# Fitting a nanobody to the strands of a Desulfurella OB domain

A surface of β-strands that mixes carboxylates, amides and small nonpolar patches poses a problem of balance: a binder must displace water from it while compensating the polar groups it buries. The target here, a transport-associated OB type 1 domain-containing protein from Desulfurella, presents such a site.

Target sequence: MIINEIEGVLENTEFSNGVYFFEVNVKGDTFFILQLQNGCDKLNTVKLRFRENDVSIAKNAISEISISNIHKAIVKSIENGHLLARIELLYKGHLIYSLVTNKSLKKLNIKVNDEVYFLVKAISIEVLCE

Starting nanobody: DVQLVESGGGLVQPGGSLRLSCAASGRTDSTYSLGWFRQAPGKEREFIGAINLKTGRPYYALSEKGRFTISRDNSKNTLYLQMNSLRPEDTAVYYCAAKGYGSRIRGSYDYWGQGTLVTVSS

Co-folded model of the target and the binder:
Amino acid sequence: MIINEIEGVLENTEFSNGVYFFEVNVKGDTFFILQLQNGCDKLNTVKLRFRENDVSIAKNAISEISISNIHKAIVKSIENGHLLARIELLYKGHLIYSLVTNKSLKKLNIKVNDEVYFLVKAISIEVLCE
Amino acid sequence: DVQLVESGGGLVQPGGSLRLSCAASGRTDSTYSLGWFRQAPGKEREFIGAINLKTGRPYYALSEKGRFTISRDNSKNTLYLQMNSLRPEDTAVYYCAAKGYGSRIRGSYDYWGQGTLVTVSS
């Protein structure tokens, strides 16, 4: 199980009904996070952590979907297993891993050097304030 | 739709200062962030910083070392980039950009100005 980690700058924090909402800027892209603990304030550098199995892939842009975090990346490598494939994505200087089924990989016809979208739910990201 | 027009670029000596302006018009009520990017020749577009329109709070790229300041005027229709202690490596086309609530991919900048050239040279 690979845990992805990327750094960003806190854009905004809101707290309501026991839930923290974070907006984090990663080199121009905003990530949205919901979590129950660790309020960050001020202009802090933060780390975002999310599991490879929480990263979905789409070949085309999708706008009418409940997933809040959708960003472009380049496929760097594909490690094929029997049932699962691990996709290594280059995203703004970071390596991000996505674990998908081999059937999904073939259905989408994803190849090395393709530009794809990766998708992560706001509740699947952990913010670490340092 | 939001329309963005940058101005204030030009030639400046190393160590000098410049103030860039970005005039925003159109449907600015649907915009939640205004920001600055730059693109040097042969390089990728680089995020500089932005301002959250709800809170008025500026925020800057991790690589930014405090030479640049982002502000907004009282009308909230003009974004500024104050650049101090300019160096030759700051030579680039500077872009103003907006994020809107109606973006195709939320969290990305969908509206861009035409850019203004800044040249730092002796």
């Amino acid at each position: 199980m690979i845990i992805n980690e990327i750094e960003g700058v806190l854009e905004n924090t809101e707290f309501s009904n026991g839930v923290y909402f974070f907006e984090v800027n990663v080199k121009g892209d905003t990530f949205f996070i919901l979590q129950l603990q660790n309020g960050c304030d001020k202009l802090n550098t933060v780390k975002l952590r999310f599991r490879e199995n929480d990263v979905s892939i789409a070949k085309n842009a999708i706008s009418e979907i409940s997933i809040s975090n959708i960003h472009k990346a380049i496929v760097k490598s594909i490690e094929n297993g029997h049932l699962l494939a691990r996709i290594e994505l280059l995203y703004k200087g970071h390596l991000i891993y996505s674990l998908v089924t081999n059937k999904s990989l073939k259905k989408l016809n994803i190849k090395v050097n393709d530009e794809v979208y990766f998708l992560v739910k706001a509740i699947s990201i952990e913010v670490l304030c340092e | 739709d939001v329309q963005l027009v940058e101005s204030g670029g030009g030639l400046v000596q190393p160590g000098g200062s410049l103030r860039l302006s970005c005039a925003a018009s159109g449907r600015t009520d649907s915009t939640y962030s205004l920001g600055w990017f730059r693109q040097a020749p042969g390089k990728e577009r680089e995020f500089i910083g932005a301002i959250n329109l709800k809170t008025g709070r500026p925020y800057y790229a991790l690589s930014e070392k405090g030479r640049f300041t982002i502000s907004r005027d009282n009308s909230k229709n003009t974004l500024y980039l104050q650049m101090n202690s300019l160096r030759p490596e700051d030579t680039a086309v500077y872009y103003c950009a907006a994020k809107g609530y109606g973006s195709r991919i939320r969290g990305s900048y969908d509206y861009w100005g035409q850019g203004t050239l800044v040249t730092v040279s002796s």

All structures and binding outcomes below are computed predictions, unsupported by experimental measurement. Residues are numbered sequentially along each chain, not by an antibody scheme, and belong to the binder unless assigned to the target.

## S33A+P58A

For the S33A+P58A variant, predicted affinity falls sharply relative to the starting design. Neither Ser33 in CDR1 nor Pro58 in CDR2 steadily touches the target, yet the variant cannot be placed reliably. The contacts do not explain this loss.

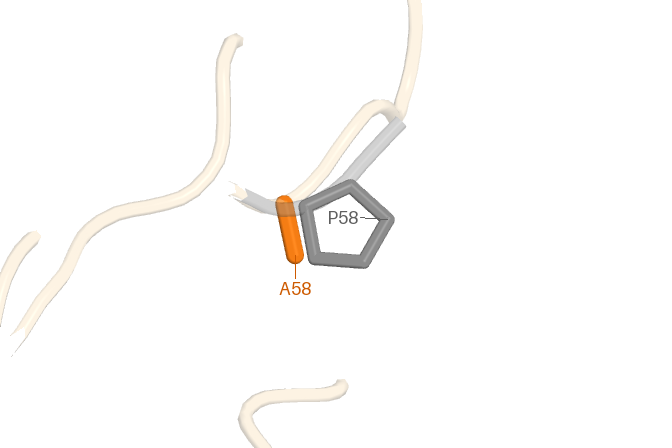
The P58A site, with the old side chain gray and the new one orange; target residues, blue in the close-ups, are too distant to appear here. Each close-up shows one of several predicted models, with close polar atoms joined by dashes; the discussion ignores those that don't recur across predictions.

## I105F

Swapping in I105F is expected to strengthen binding. In CDR3, Ile105 lies against target Ile70 and Tyr117, whereas Phe105 meets target Phe21 and Phe32, suggesting favorable aromatic packing. Arg57 also gains hydrogen bonds to the target backbone at Leu10 and Glu11, and Arg104 a salt bridge to target Glu14. This becomes the best design so far.

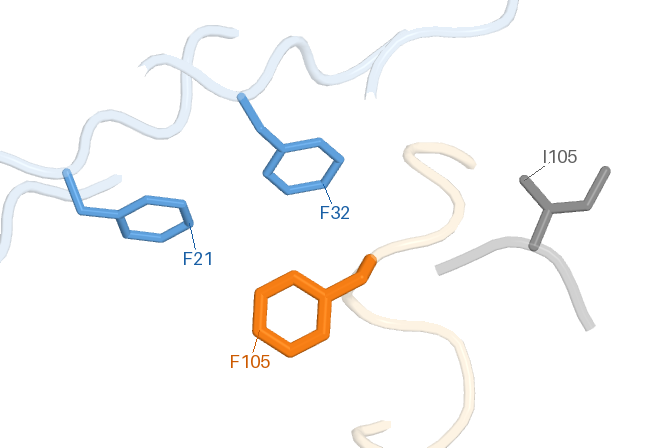
I105F beside target Phe21 and Phe32, with the old binder laid onto the new pose.

## Y32S+K99I

The binder is next modified through Y32S+K99I, and its modelled affinity drops steeply. Tyr32 in CDR1 normally hydrogen-bonds to target Asn12 and Glu23, while Lys99 in CDR3 pairs with target Glu11 and hydrogen-bonds to target Thr30. With both replaced, no credible complex emerges, and their contributions cannot be separated.

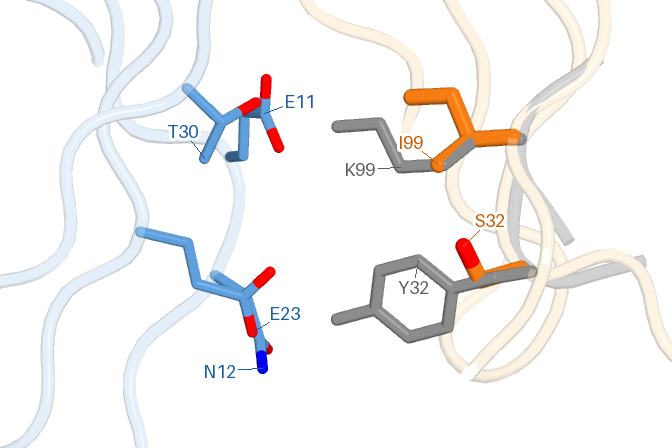
Y32S+K99I overlaid on the earlier pose, with target Glu11, Asn12, Glu23 and Thr30.

## N52K

For N52K, predicted affinity falls far below that of the best design so far. Asn52 in CDR2 only grazes target Glu11 and Asn12, and lysine leaves the binding orientation uncertain. A nearby carboxylate apparently does not ensure that a long cationic side chain fits.

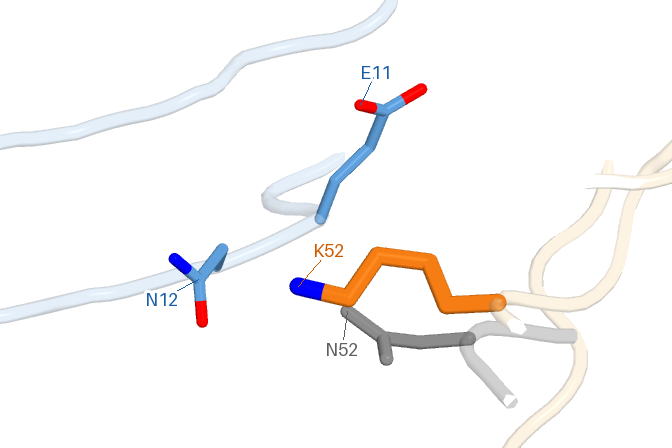
N52K near target Glu11 and Asn12.

## Y59F

Introducing Y59F yields a stronger predicted binder, and the mutation is kept. Tyr59 in CDR2 hydrogen-bonds to target Glu11. Phenylalanine gives up that bond, preserves packing against target Glu11 and Asn25, and adds target Val9. Nonpolar contact seems more useful here than the hydroxyl.

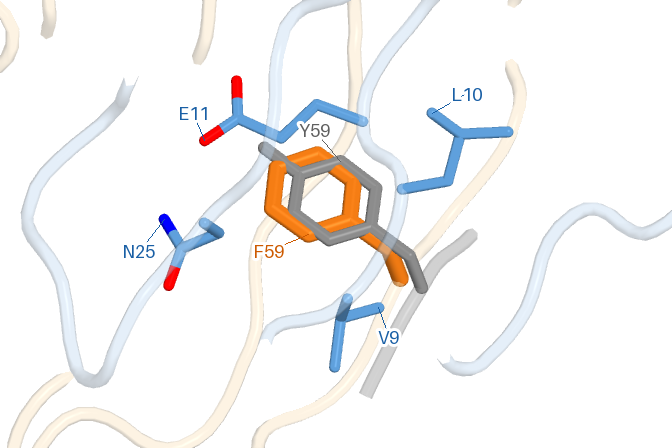
Y59F with target Val9, Leu10, Glu11 and Asn25.

## Y32L

With Y32L, computed affinity falls. Leucine keeps neither the hydrogen bonds of Tyr32 to target Asn12 and Glu23 nor its packing on the latter. A new bond from Asn52 to the backbone of target Glu11 appears insufficient compensation.

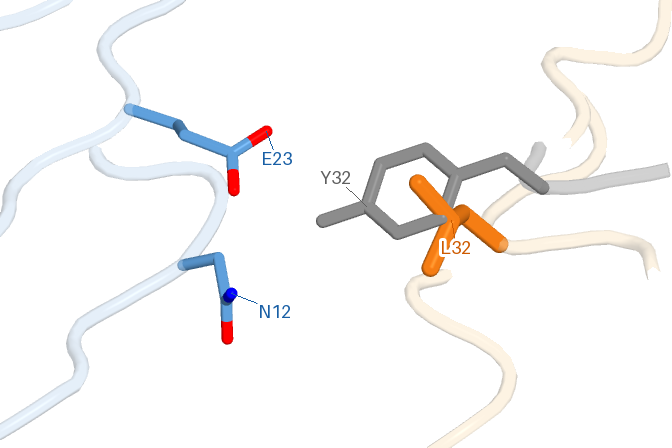
Y32L near target Asn12 and Glu23.

## N52L+Y101L

For the N52L+Y101L variant, predicted affinity rises, and both mutations carry forward. Leu52 rests against target Asn12, which asparagine only brushes, while position 101 in CDR3 has no steady contact before or after. Lys99 loses its salt bridge to target Glu11. Better packing may account for the gain, but this design isolates neither mutation.

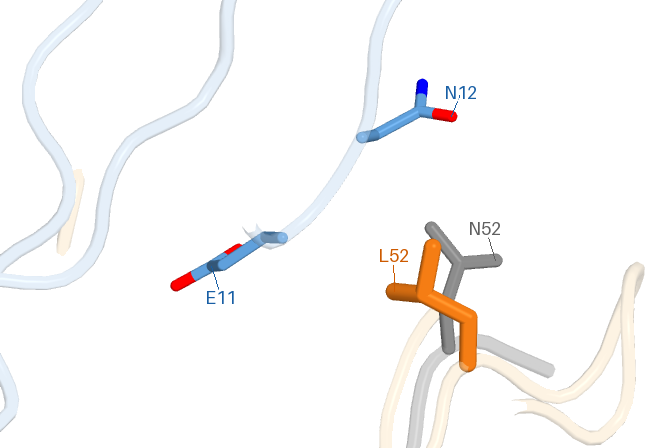
N52L beside target Glu11 and Asn12.

## Y109V

Swapping in Y109V is predicted to weaken binding greatly. Tyr109 in CDR3 makes only glancing contact with target Gly28, and valine has no steady partner. So small a contact change does not explain so large a penalty.

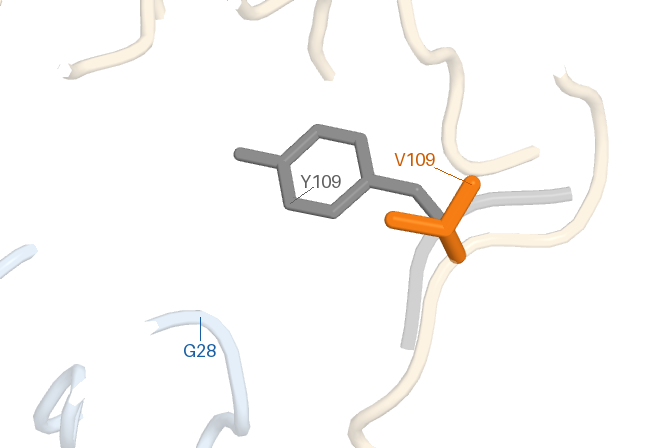
Y109V near target Gly28.

## T28I

The binder is modified through T28I, and its expected affinity falls sharply. Neither residue at this CDR1 position steadily contacts the target, so the effect is presumably indirect. The pose shifts, restoring the Lys99 salt bridge to target Glu11 but separating Tyr32 from target Asn12 and Glu23.

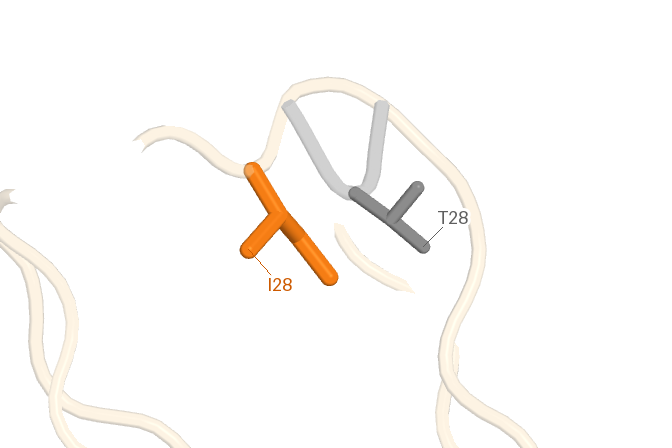
T28I, with no target residue close enough to draw.

## Y32N

For Y32N, modelled affinity falls relative to the best design so far. Asparagine, like leucine, loses the contacts with target Asn12 and Glu23. Polarity alone seems inadequate, and this pose probably depends on the reach of tyrosine.

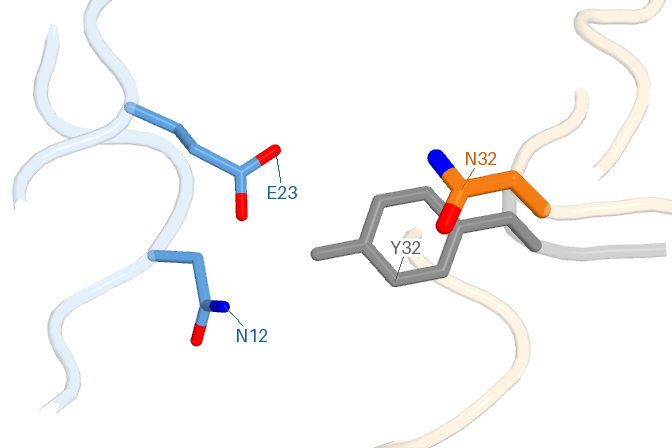
Y32N with target Asn12 and Glu23.

## K99G

Introducing K99G leaves a much weaker predicted binder. Lys99 hydrogen-bonds to target Thr30 at this stage, and with glycine no dependable pose is found. Loss of that bond and added loop flexibility could both contribute.

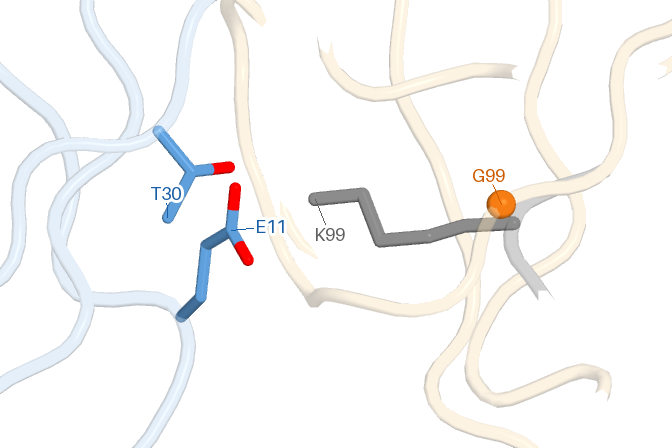
K99G overlaid on the earlier pose, with target Glu11 and Thr30.

## F59R

With F59R, computed affinity drops steeply. Arginine trades the ring's packing on target Val9, Glu11 and Asn25 for contact with target Leu10, including a hydrogen bond to its backbone. Other contacts rearrange, with framework Phe47 leaving target Gly28 and gaining target Val9. The new interactions apparently cannot replace the aromatic face.

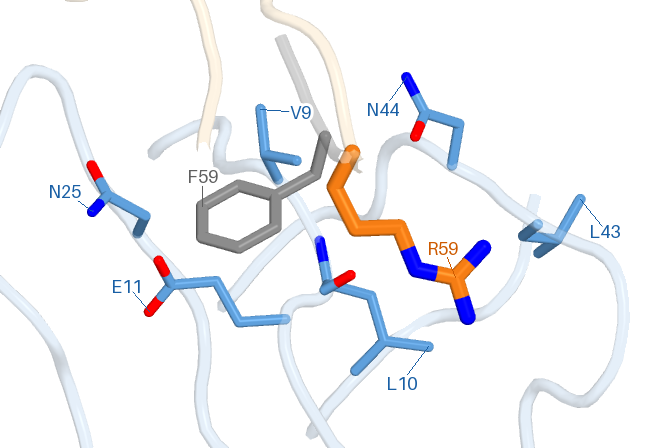
F59R among target Val9, Leu10, Glu11, Asn25, Leu43 and Asn44.

## T28I+P58A+F105G

For the T28I+P58A+F105G variant, predicted affinity rises, and all three mutations are retained. Gly105 forfeits the packing on target Phe21 and Phe32, while positions 28 and 58 still lack steady contacts. The pose shifts: Tyr32 leaves target Asn12 and Glu23, Ser33 hydrogen-bonds to target Glu11, and Leu52 settles against that same glutamate. Framework Glu44 approaches target Glu115, a potentially repulsive pairing.

The gain may come from this reseating around target Glu11, though no single mutation can be credited. T28I alone is strongly unfavorable, so its effect evidently depends on context.

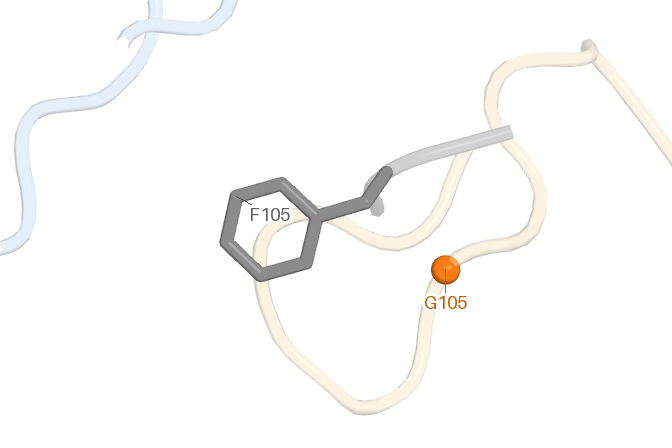
F105G, with the old binder laid onto the new pose and no target residue near enough to draw.

## S33R

Swapping in S33R is expected to weaken binding substantially. Arginine replaces the serine hydrogen bond with salt bridges to target Glu11 and Glu23, but the binder moves, taking Leu52 off target Glu11 and Phe59 off target Val9. The bulkier residue probably costs more in fit than it returns in charge pairing.

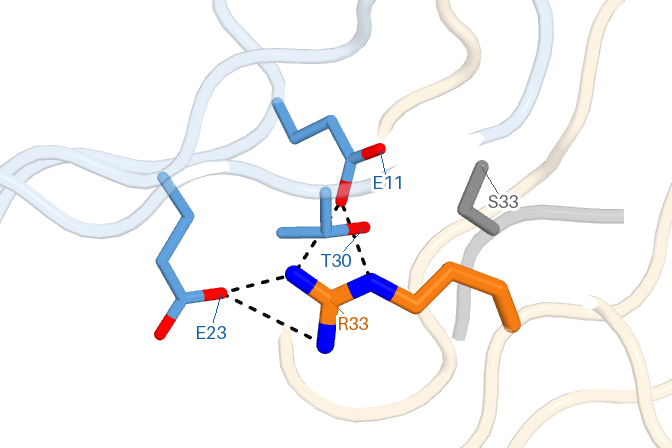
S33R with target Glu11, Glu23 and Thr30.

## R57F+K99S+L101H

The binder is modified through R57F+K99S+L101H, and its modelled affinity falls sharply. In the best design so far, Arg57 in CDR2 bonds to the backbone of target Leu10, Lys99 engages target Glu11 and Thr30, and Leu101 now covers target Glu11 and Asn12. Replacing all three leaves no reliable complex, and the blame cannot be apportioned.

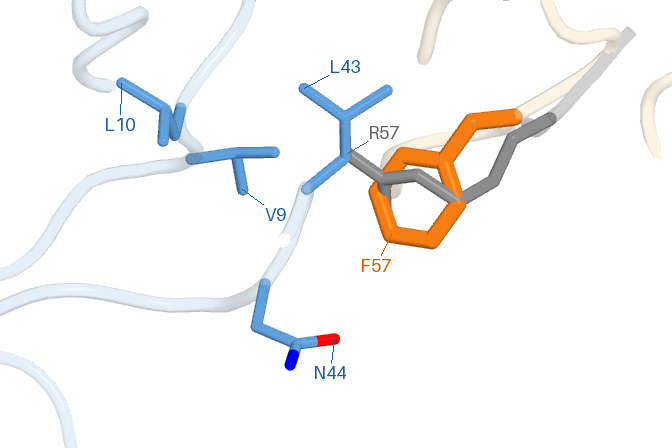
R57F overlaid on the earlier pose, with target Val9, Leu10, Leu43 and Asn44.

## L52N+L101Y

For L52N+L101Y, predicted affinity falls steeply. Both leucines lie against target Glu11, and restoring the original residues leaves the pose unresolved. This suggests that aliphatic packing around the glutamate helps seat the binder.

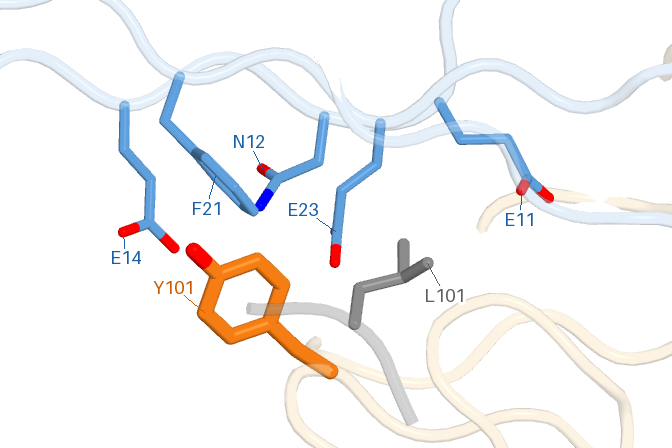
L101Y overlaid on the earlier pose, with target Glu11, Asn12, Glu14, Phe21 and Glu23.

## S33T+R106S

Introducing S33T+R106S gives a far weaker predicted binder. Thr33 loses the hydrogen bond to target Glu11, while position 106 in CDR3 exchanges a faint contact with target Phe32 for equally faint ones with target Thr30, Ile70 and His71. The pose shifts, and Leu52 and Leu101 leave target Glu11. Threonine's methyl group may crowd the site, although R106S could also be responsible.

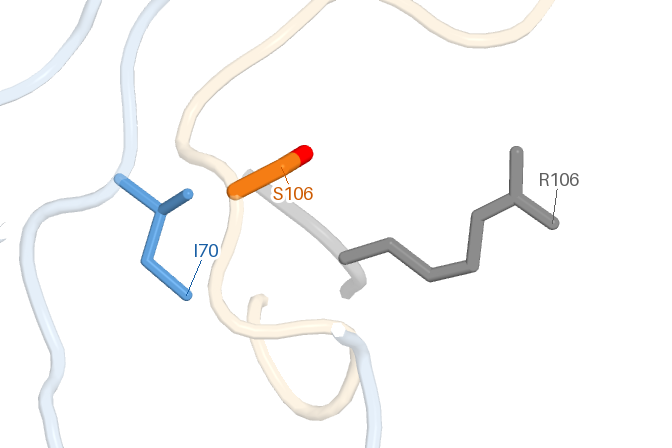
R106S near target Ile70, with the old binder laid onto the new pose.

## L52N

With L52N alone, computed affinity drops sharply. Asparagine hydrogen-bonds to the backbone of target Glu11 in place of leucine's packing, and Tyr109 loses its hydrogen bond to target Asn25. This isolates the value of Leu52 and, as at position 59, suggests that nonpolar fit outweighs an added polar bond.

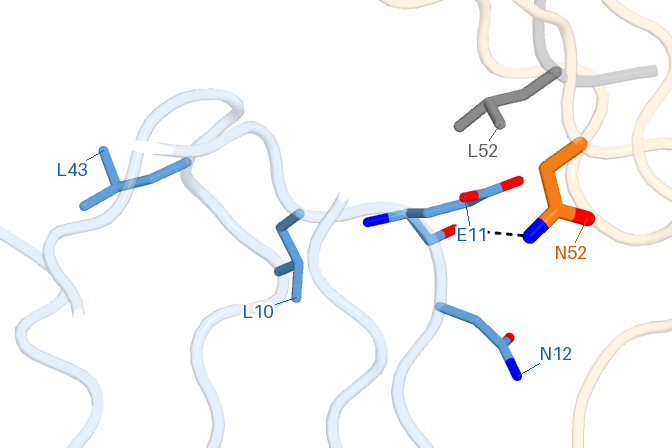
L52N with target Leu10, Glu11, Asn12 and Leu43.

## The final design and the preferences of the site

The best design overall is the one produced by T28I+P58A+F105G. It differs from the start by T28I+N52L+P58A+Y59F+Y101L+I105G and is predicted to bind far better, with a confidently modelled interface.

Final sequence: DVQLVESGGGLVQPGGSLRLSCAASGRIDSTYSLGWFRQAPGKEREFIGAILLKTGRAFYALSEKGRFTISRDNSKNTLYLQMNSLRPEDTAVYYCAAKGLGSRGRGSYDYWGQGTLVTVSS

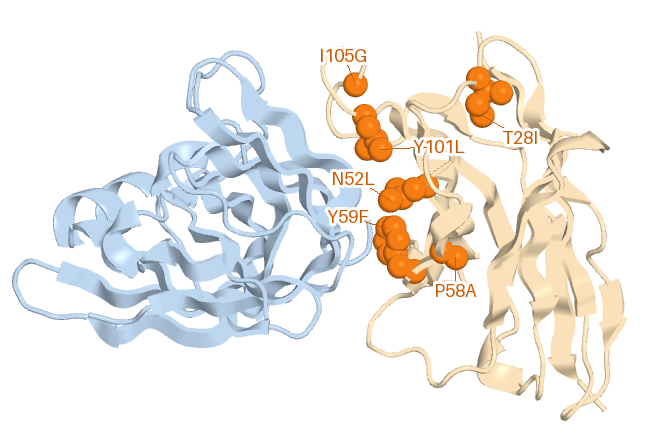
The final complex, with the target pale blue, the binder pale orange and side chains that differ from the start as orange spheres.

The predictions favor an interface organized around target Glu11. A small hydroxyl donor, Ser33, and a cation, Lys99, supply its polar partners, while aliphatic Leu52 and Leu101 and aromatic Phe59 pack around it. Further out, Arg57 bonds to the backbone of target Leu10, Lys99 and the Gly107 backbone to target Thr30, and the Gly102 backbone to target Glu23. The rings of Phe47 and Tyr109 cover the region of target Asn25 and Gly28.

The models disfavor long cations at positions 33, 52 and 59 despite the nearby acids, as well as asparagine at 52 and the loss of Lys99 or Tyr109. Tyr32 and Phe105 help in the earlier pose, but their contacts are absent from the final one. What the predictions favor most is close nonpolar packing around target Glu11, with its serine and lysine partners kept in place.